# Mutating a nanobody against a bacterial VOC domain-containing protein

The target is a bacterial VOC domain-containing protein, or possibly one domain of it: MPVVGIGGVFFRARDPKALLQWYQSHLGIMTTDDYQWRQAAGPTVFMPFSETTDYFPADKPWMMNFRVTELDALLASLRAAGIDVTTDAAWDTPETGRFARIIDPEGNPVELWEPPAA

The starting nanobody, numbered sequentially rather than by an antibody scheme: DVQLQESGGGLVQAGGSLRLSCAASGSLSSFESVGWWRQAPGKEREFVARIWVLGRPDLADSVKGRFTISIDSAENTLALQMNRLKPEDTAVYYCFARGLDDYWGQGTQVTVSS

Modelled complex:
């Protein structure tokens, strides 16, 4: 079992410095000087979707889903910063947690997921 | 090879409730999505409700607030609770699972009388 985890996520950006700063400022993704981000432990879902899926836009080959704590506080902060947040009460259940969607400054969809309390 | 079997269809008065179930031969939590589609006579099959792999539900606008979708992990069944039914909800309801392949149930008839 030589593969033990995801070592990196790399994506194209028109302005990588500005985009990284956006993620740091608004989602709190704090990297070291060599761009390492130490995540909290937890499960990661690794699943290919059908190419005809409508879970995320057809012109995007992947979408990031971030595990979040205190989702309401994060959403309030994002809205105060002028970032459009998509929510739907029908998405949230005690069994599966809570969800929100945002779009980064370069049009990449991002899903935010607060898992149910352990 | 996954097999899906619906149950719970029938005749109900407008304003009433009905609960559909779908039993699966494989784990429902291993699919990209599992859900319900319906087809009224002379119409194309249309999306009703689904649950995505992380458990996030998704409902068609026409059923939001009236229908609830859930998975019973212990029984490995997908359920659709339908409240405040209208005659336009009359259709054959199909259980659907999407993973590496698509799987459809045989369908169960729901008829809502005025």
């Amino acid at each position: 079992m030589p593969v033990v985890g995801i070592g990196g996520v790399f994506f194209r950006a028109r302005d990588p410095k500005a985009l990284l700063q956006w993620y740091q400022s608004h989602l709190g993704i704090m990297t070291t000087d060599d761009y390492q981000w130490r995540q909290a432990a937890g499960p990661t879902v690794f699943m290919p979707f059908s190419e005809t899926t409508d879970y995320f836009p057809a012109d995007k080959p992947w979408m990031m889903n971030f595990r979040v704590t205190e989702l309401d506080a994060l959403l309030a902060s994002l809205r105060a910063a002028g970032i459009d947040v998509t929510t739907d009460a029908a998405w949230d259940t005690p069994e599966t947690g809570r969800f929100a969607r945002i779009i980064d400054p370069e049009g990449n969809p991002v899903e935010l997921w607060e898992p149910p309390a352990a | 090879d996954v097999q899906l079997q619906e149950s719970g269809g029938g005749l109900v008065q407008a304003g009433g409730s009905l609960r559909l179930s779908c039993a699966a031969s494989g784990s429902l939590s291993s699919f990209e999505s599992v859900g319900w589609w319906r087809q009224a006579p002379g119409k194309e099959r249309e999306f009703v409700a689904r649950i995505w792999v992380l458990g996030r539900p998704d409902l068609a606008d026409s059923v939001k607030g009236r229908f609830t979708i859930s998975i019973d992990s212990a029984e490995n069944t997908l359920a659709l609770q339908m409240n405040r039914l209208k005659p336009e909800d009359t259709a054959v309801y199909y259980c659907f699972a999407r993973g590496l392949d698509d799987y459809w149930g045989q369908g169960t008839q729901v008829t809502v009388s005025s």

Every structure here is modelled, and every verdict on binding is a prediction drawn from a computed interface rather than a measurement.

## CDR1 and the neighbouring CDR2 residues

Q: Does the binder mutation S29→D tend to improve or spoil binding to the target?

A: It is predicted to do neither. Position 29, in CDR1, makes no lasting contact with the target as serine or as aspartate, so the added negative charge seems to have no partner. The starting design remains the parent, the best design so far and the one on which the next is built.

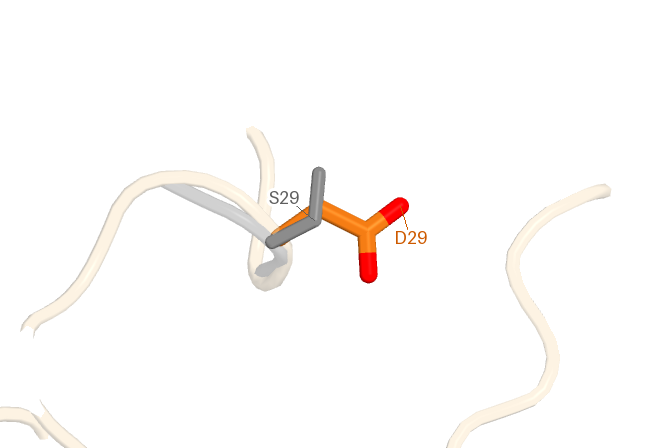
S29→D is shown with the old side chain gray and the new one orange; target residues, blue in close-ups, are too distant to appear here. Throughout, dashed lines are the polar contacts of just the one model drawn; a bond that most other predictions lack is treated as absent in the text.

Q: Is binding lower or higher after E32→Q/W52→Y?

A: Much lower, by prediction. In the parent, CDR1 residue E32 lies against target F49 and hydrogen-bonds to target T53 and the S50 backbone, while CDR2 residue W52 rests on target F49 and Y55. The mutant cannot be placed reliably on the target. The lost charge, the smaller ring or both could be responsible, and neither mutation is kept.

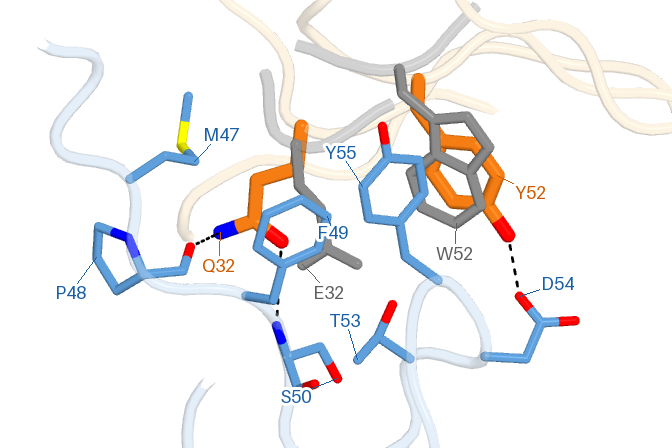
E32→Q/W52→Y is shown with target residues including F49, S50, T53 and Y55.

Q: How does the design with S30→Y/L54→V compare with the parent?

A: It is predicted to outperform it, and becomes the new parent. Binder position 30 only grazes target M47, before and after. In CDR2, the shorter valine keeps leucine's contacts with target F99 and W113 but gives up V45, and binder P57 gains a contact with target T93. Valine may fit this hydrophobic patch more comfortably, but this design cannot separate the effects of the two mutations.

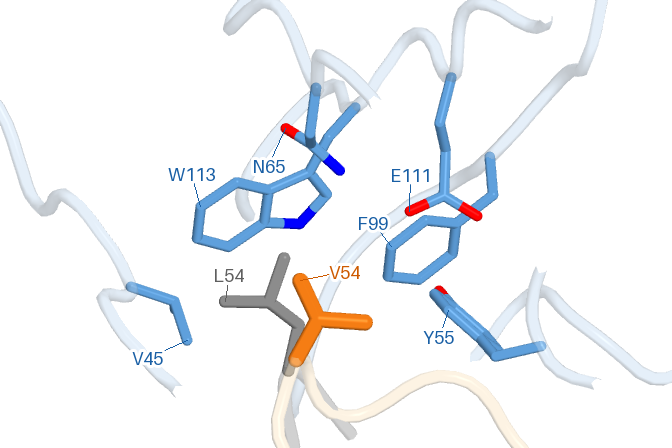
L54→V is shown among target residues including V45, F99 and W113.

Q: Is Y30→F/E32→D likely to improve binding or spoil it?

A: It is expected to spoil it, so the parent stays. Binder F30 loses the faint contact with target M47. The shorter D32 still reaches target F49 and the S50 backbone but loses the hydrogen bond to T53. CDR2 contacts shift too: binder W52 gains target D54, binder V53 loses target V45, and binder V54 trades target W113 for Y55. The missing hydrogen bond is a plausible cause, though not the only candidate.

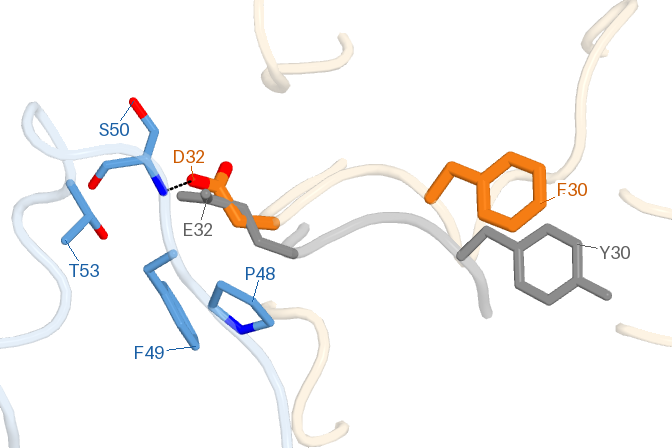
Y30→F/E32→D is shown with target P48, F49, S50 and T53.

## Around the target's W91, F99 and E111

Q: Does E32→I/R56→P leave binding lower or higher?

A: Far lower in the prediction, and the design is dropped. In the parent, CDR2 residue R56 lies against target Y55, W91 and F99 and forms a salt bridge with E111, despite the target's positive R101 nearby. Proline lacks that reach and charge and constrains the backbone, while isoleucine cannot make the side-chain hydrogen bonds of binder E32. Either could explain why no dependable complex emerges.

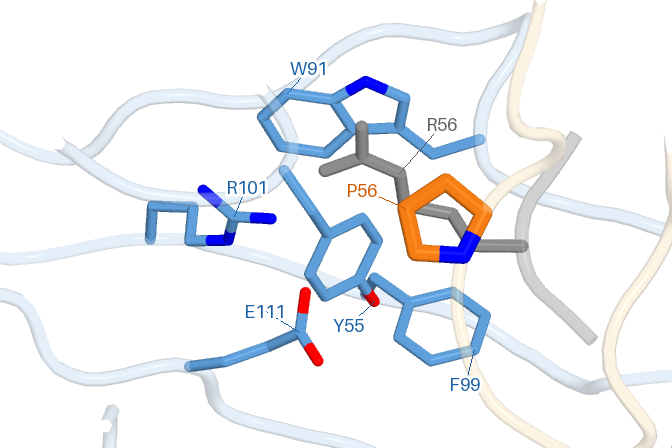
R56→P is shown with target Y55, W91, F99, R101 and E111.

Q: How does E32→K/R56→T affect the binder relative to the parent?

A: The design is predicted to underperform by a wide margin and is not kept. Lysine replaces a negative hydrogen-bond acceptor beside target S50 and T53 with a positive donor. Threonine is neutral and probably too short to span the target's aromatic residues toward E111. The model finds no convincing placement, so both explanations are inferred from the parent.

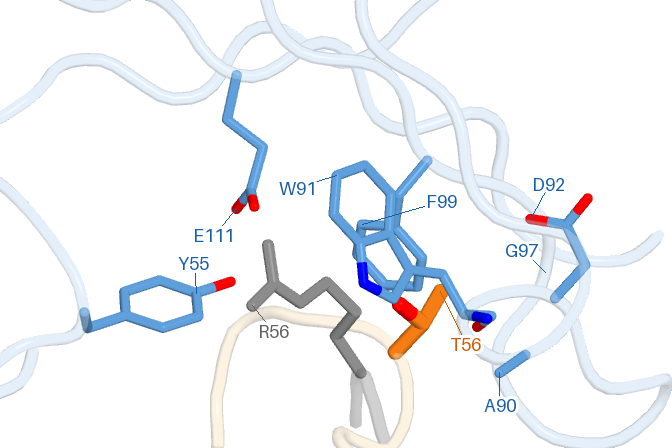
R56→T is laid onto the parent's pose, near target residues including Y55, W91, F99 and E111.

Q: Does R50→E/G55→V tend to help or harm binding?

A: It is predicted to harm it greatly, and the parent stands. Binder R50, in CDR2, forms a salt bridge with target D54, which glutamate would be expected to repel. Binder G55 makes a backbone hydrogen bond to target T96, and a branched valine could crowd the site or strain the loop. The mutant has no trustworthy bound structure, and neither mutation can be singled out.

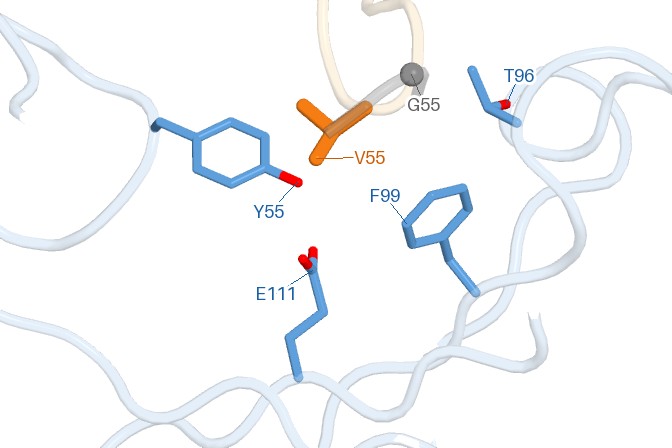
G55→V is shown with target Y55, T96, F99 and E111.

Q: Is binding weaker or stronger with G55→D/R56→M?

A: Much weaker, as computed, so both mutations are discarded. Together they turn a positive stretch of CDR2 into a negative one near target E111, removing the group that makes the salt bridge. Aspartate might also disturb the backbone bond to target T96. The model does not settle on a binding mode that could test these ideas.

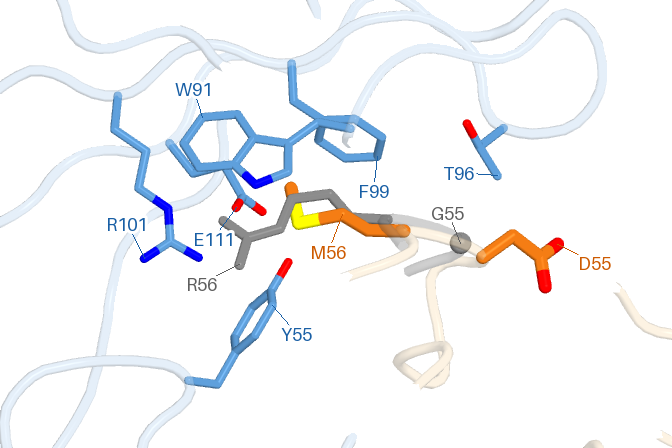
G55→D/R56→M is shown with target residues including W91, T96, F99 and E111.

Q: How does R56→M alone fare against the parent?

A: It is predicted to fall far short and is not kept. Methionine is long and flexible and could in principle lie along target Y55, W91 and F99, but it cannot form a salt bridge with E111. This mutation is enough to leave the binder's placement uncertain with G55 intact, which suggests that a hydrophobic chain alone cannot stand in for arginine.

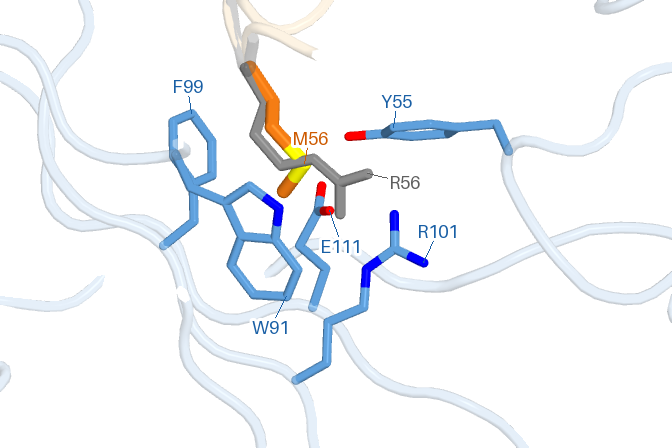
R56→M is shown with target Y55, W91, F99, R101 and E111.

## Around the target's M47, F49 and Y55

Q: Would S29→G tend to improve or spoil binding?

A: It seems to do neither in the model, and the parent keeps its serine. In this parent, binder S29 just brushes target M47, and glycine does the same. With aspartate also making little difference, this CDR1 side chain appears to contribute little.

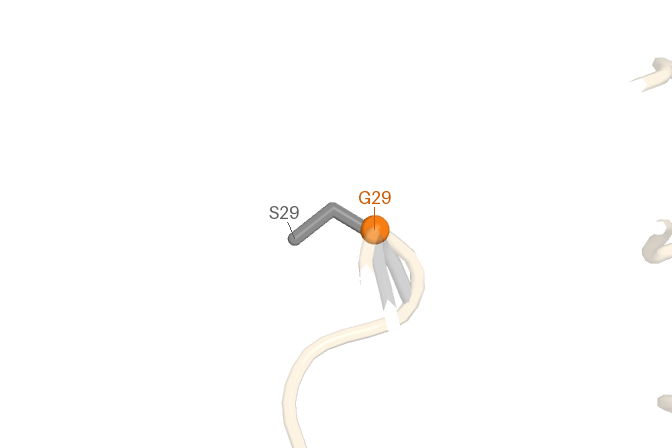
S29→G is shown with no target residue near enough to draw.

Q: Is binding lower or higher after Y30→L/R56→H?

A: Predicted binding is far lower, and the design is set aside. Binder Y30 only skims target M47, whereas binder R56 engages the target's aromatic cluster and E111. Histidine is shorter than arginine and mostly neutral. Given the methionine result it is the likelier cause, but no reliable complex is obtained and leucine may contribute.

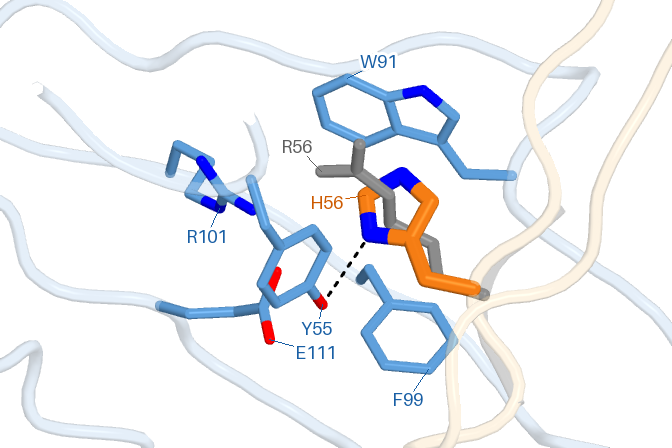
R56→H is shown with target Y55, W91, F99, R101 and E111.

Q: How does the R56→Y design compare with the parent?

A: It is expected to underperform severely, so arginine stays. A tyrosine ring might seem a good match for target Y55, W91 and F99, yet the model cannot dock this design with confidence. The site probably needs a positive group for target E111, a slender and flexible chain, or both.

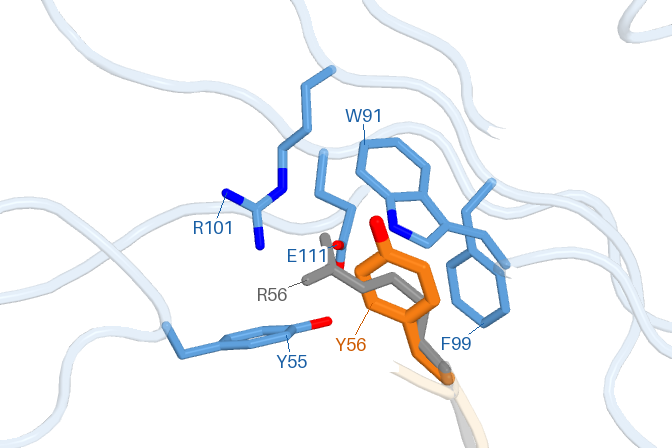
R56→Y is laid onto the parent's pose, with target Y55, W91, F99, R101 and E111.

Q: Does W52→R tend to improve binding or spoil it?

A: It is predicted to spoil it badly and is dropped. Binder W52 presents a broad ring system to target F49 and Y55. Arginine could conceivably pair with nearby target D54, but no credible bound arrangement appears. A flexible, charged side chain seems a poor replacement for that large aromatic surface.

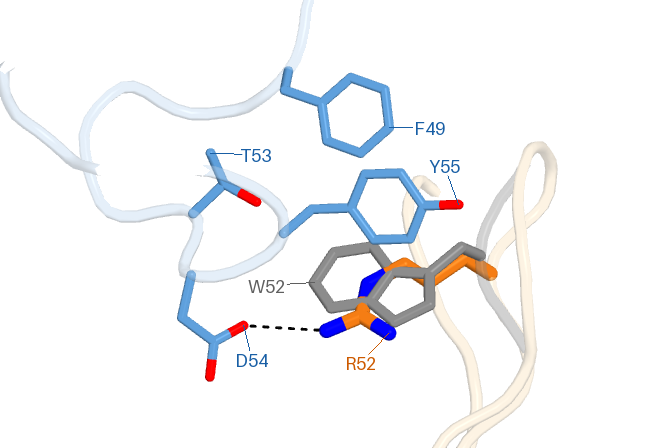
W52→R is shown with target F49, T53, D54 and Y55.

Q: Is binding lower or higher with E32→D alone?

A: Lower, by prediction, so glutamate is retained. Aspartate preserves the charge, the contact with target F49 and the hydrogen bond to the S50 backbone, but the bond to target T53 disappears again. Since aspartate is one methylene shorter, reach appears to matter here. This mutation could account for the earlier decline with Y30→F/E32→D.

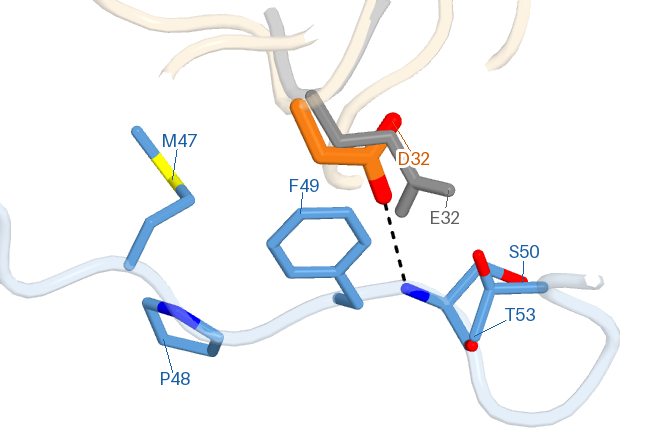
E32→D is shown with target M47, P48, F49, S50 and T53.

Q: How does W52→Y on its own measure up to the parent?

A: It is predicted to do far worse and is not carried forward. Tyrosine is still aromatic, but the parent's packing against target F49 and Y55 gives way to an uncertain placement. As arginine also fares badly, the size and shape of tryptophan's double ring probably matter. This mutation suffices for a large loss, so the earlier E32→Q/W52→Y design reveals little about glutamine.

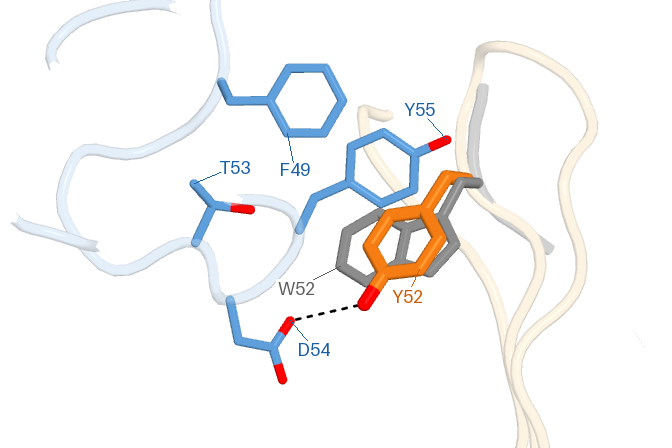
W52→Y is shown with target F49, T53, D54 and Y55.

## CDR3 and the CDR2 stretch from 54 to 57

Q: Is R98→K likely to improve or spoil binding?

A: It is expected to improve it, and this design becomes the parent. In the previous parent, CDR3 residue R98 makes only glancing contact with target S50 and T52, whereas K98 hydrogen-bonds to T52. Lysine keeps the positive charge, and its smaller tip may meet the threonine more easily. Arginine also bonds to T52 in the starting design, so such a bond is not unique to lysine.

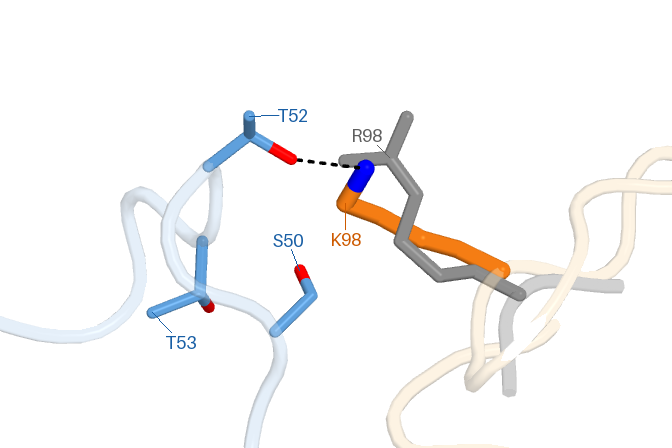
R98→K is shown with target S50, T52 and T53.

Q: Is binding lower or higher after V54→L, which restores the starting residue?

A: Much lower in the prediction, so valine stays. Leucine touches target F99 and W113 as valine does and adds V45, so the contacts do not explain the loss. Its extra length may make the loop sit less well. The result supports a role for valine in the earlier S30→Y/L54→V gain, although the parent has since changed.

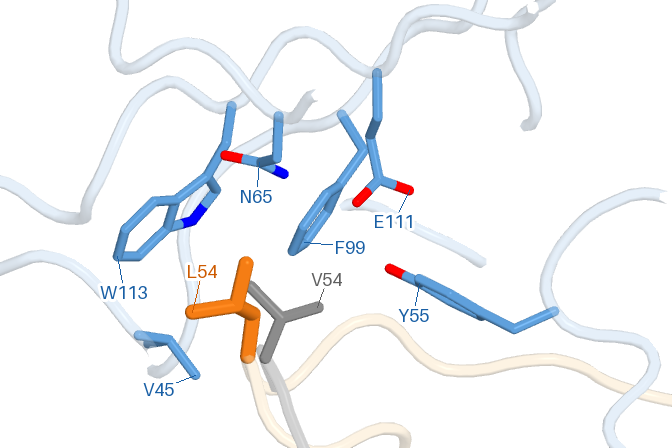
V54→L is shown among target residues including V45, F99 and W113.

Q: How does R56→F affect the binder compared with the parent?

A: The design is predicted to underperform heavily and is discarded. Phenylalanine offers a ring to target Y55, W91 and F99 but no charge to E111, and no well-defined complex results. As with tyrosine and methionine, hydrophobic surface apparently cannot replace arginine's combination of shape and charge.

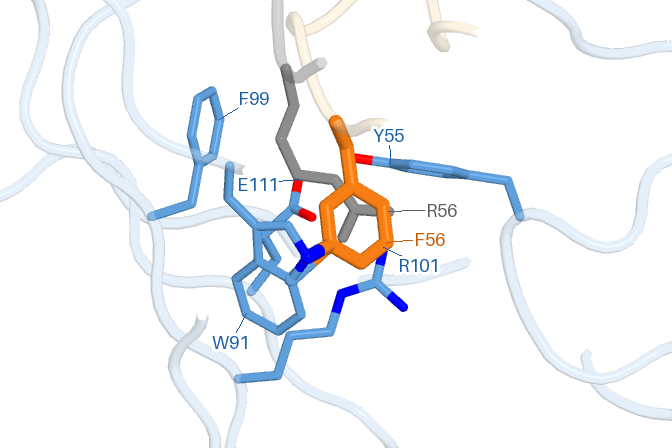
R56→F is shown with target Y55, W91, F99, R101 and E111.

Q: Does P57→R tend to improve or spoil binding?

A: It is predicted to improve it, and the mutation is kept. Binder P57 simply rests against target W91 and T93. R57 still lies against T93, hydrogen-bonds to target T93 and T96, and makes a backbone-to-backbone hydrogen bond with target W91. Proline has no backbone NH, so the gain may come from freeing the main chain as well as from adding a long polar side chain.

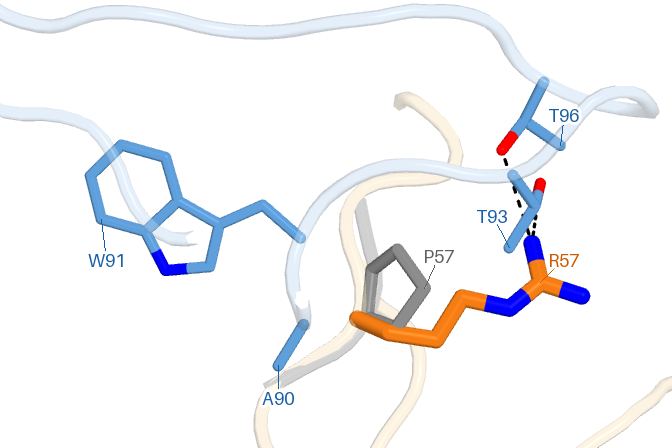
P57→R is shown with target A90, W91, T93 and T96.

## The whole interface

The best design carries S30→Y/L54→V/P57→R/R98→K. Its interface is modelled with confidence, and it is predicted to bind far better than the starting nanobody.

Its sequence is: DVQLQESGGGLVQAGGSLRLSCAASGSLSYFESVGWWRQAPGKEREFVARIWVVGRRDLADSVKGRFTISIDSAENTLALQMNRLKPEDTAVYYCFAKGLDDYWGQGTQVTVSS

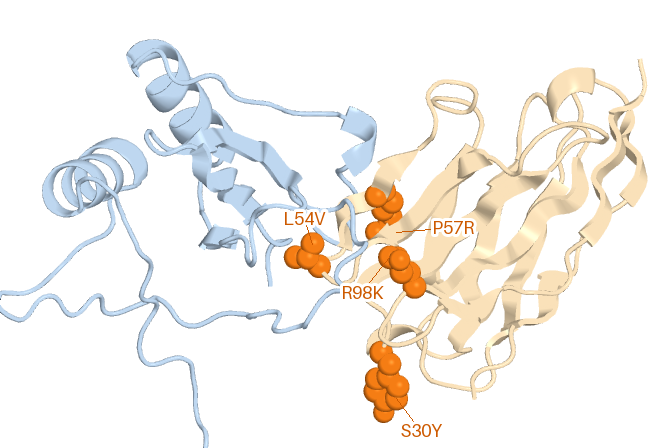
The final complex is shown with the target pale blue, the binder pale orange and the side chains that differ from the start as orange spheres.

The predictions favor a binder whose CDR2 carries most of the interface. They call for tryptophan at 52 against target F49 and Y55, and arginine at 56 running past target Y55, W91 and F99 to E111. At 54 they prefer compact valine to leucine, and in the final model it touches target V45 as well as F99 and W113. At 57 they prefer hydrogen-bonding arginine to proline. Outside CDR2, they favor glutamate at 32, long enough to reach target T53, and lysine at 98 beside target T52.

The final model also pairs binder R50 with target D54, binder V53 with target V45, M47 and F49, the binder's G55 backbone with target T96, binder D58 with target W91, and binder framework residue K64 with target D88. None of these is mutated alone, so their individual importance is unknown. Binder position 29 looks tolerant, and Y30 has no demonstrated benefit of its own.

The changes to avoid, on these predictions, are replacing the binder's R56 with a neutral side chain, exchanging W52 for a smaller ring or a positive charge, shortening E32, and lengthening V54 to leucine.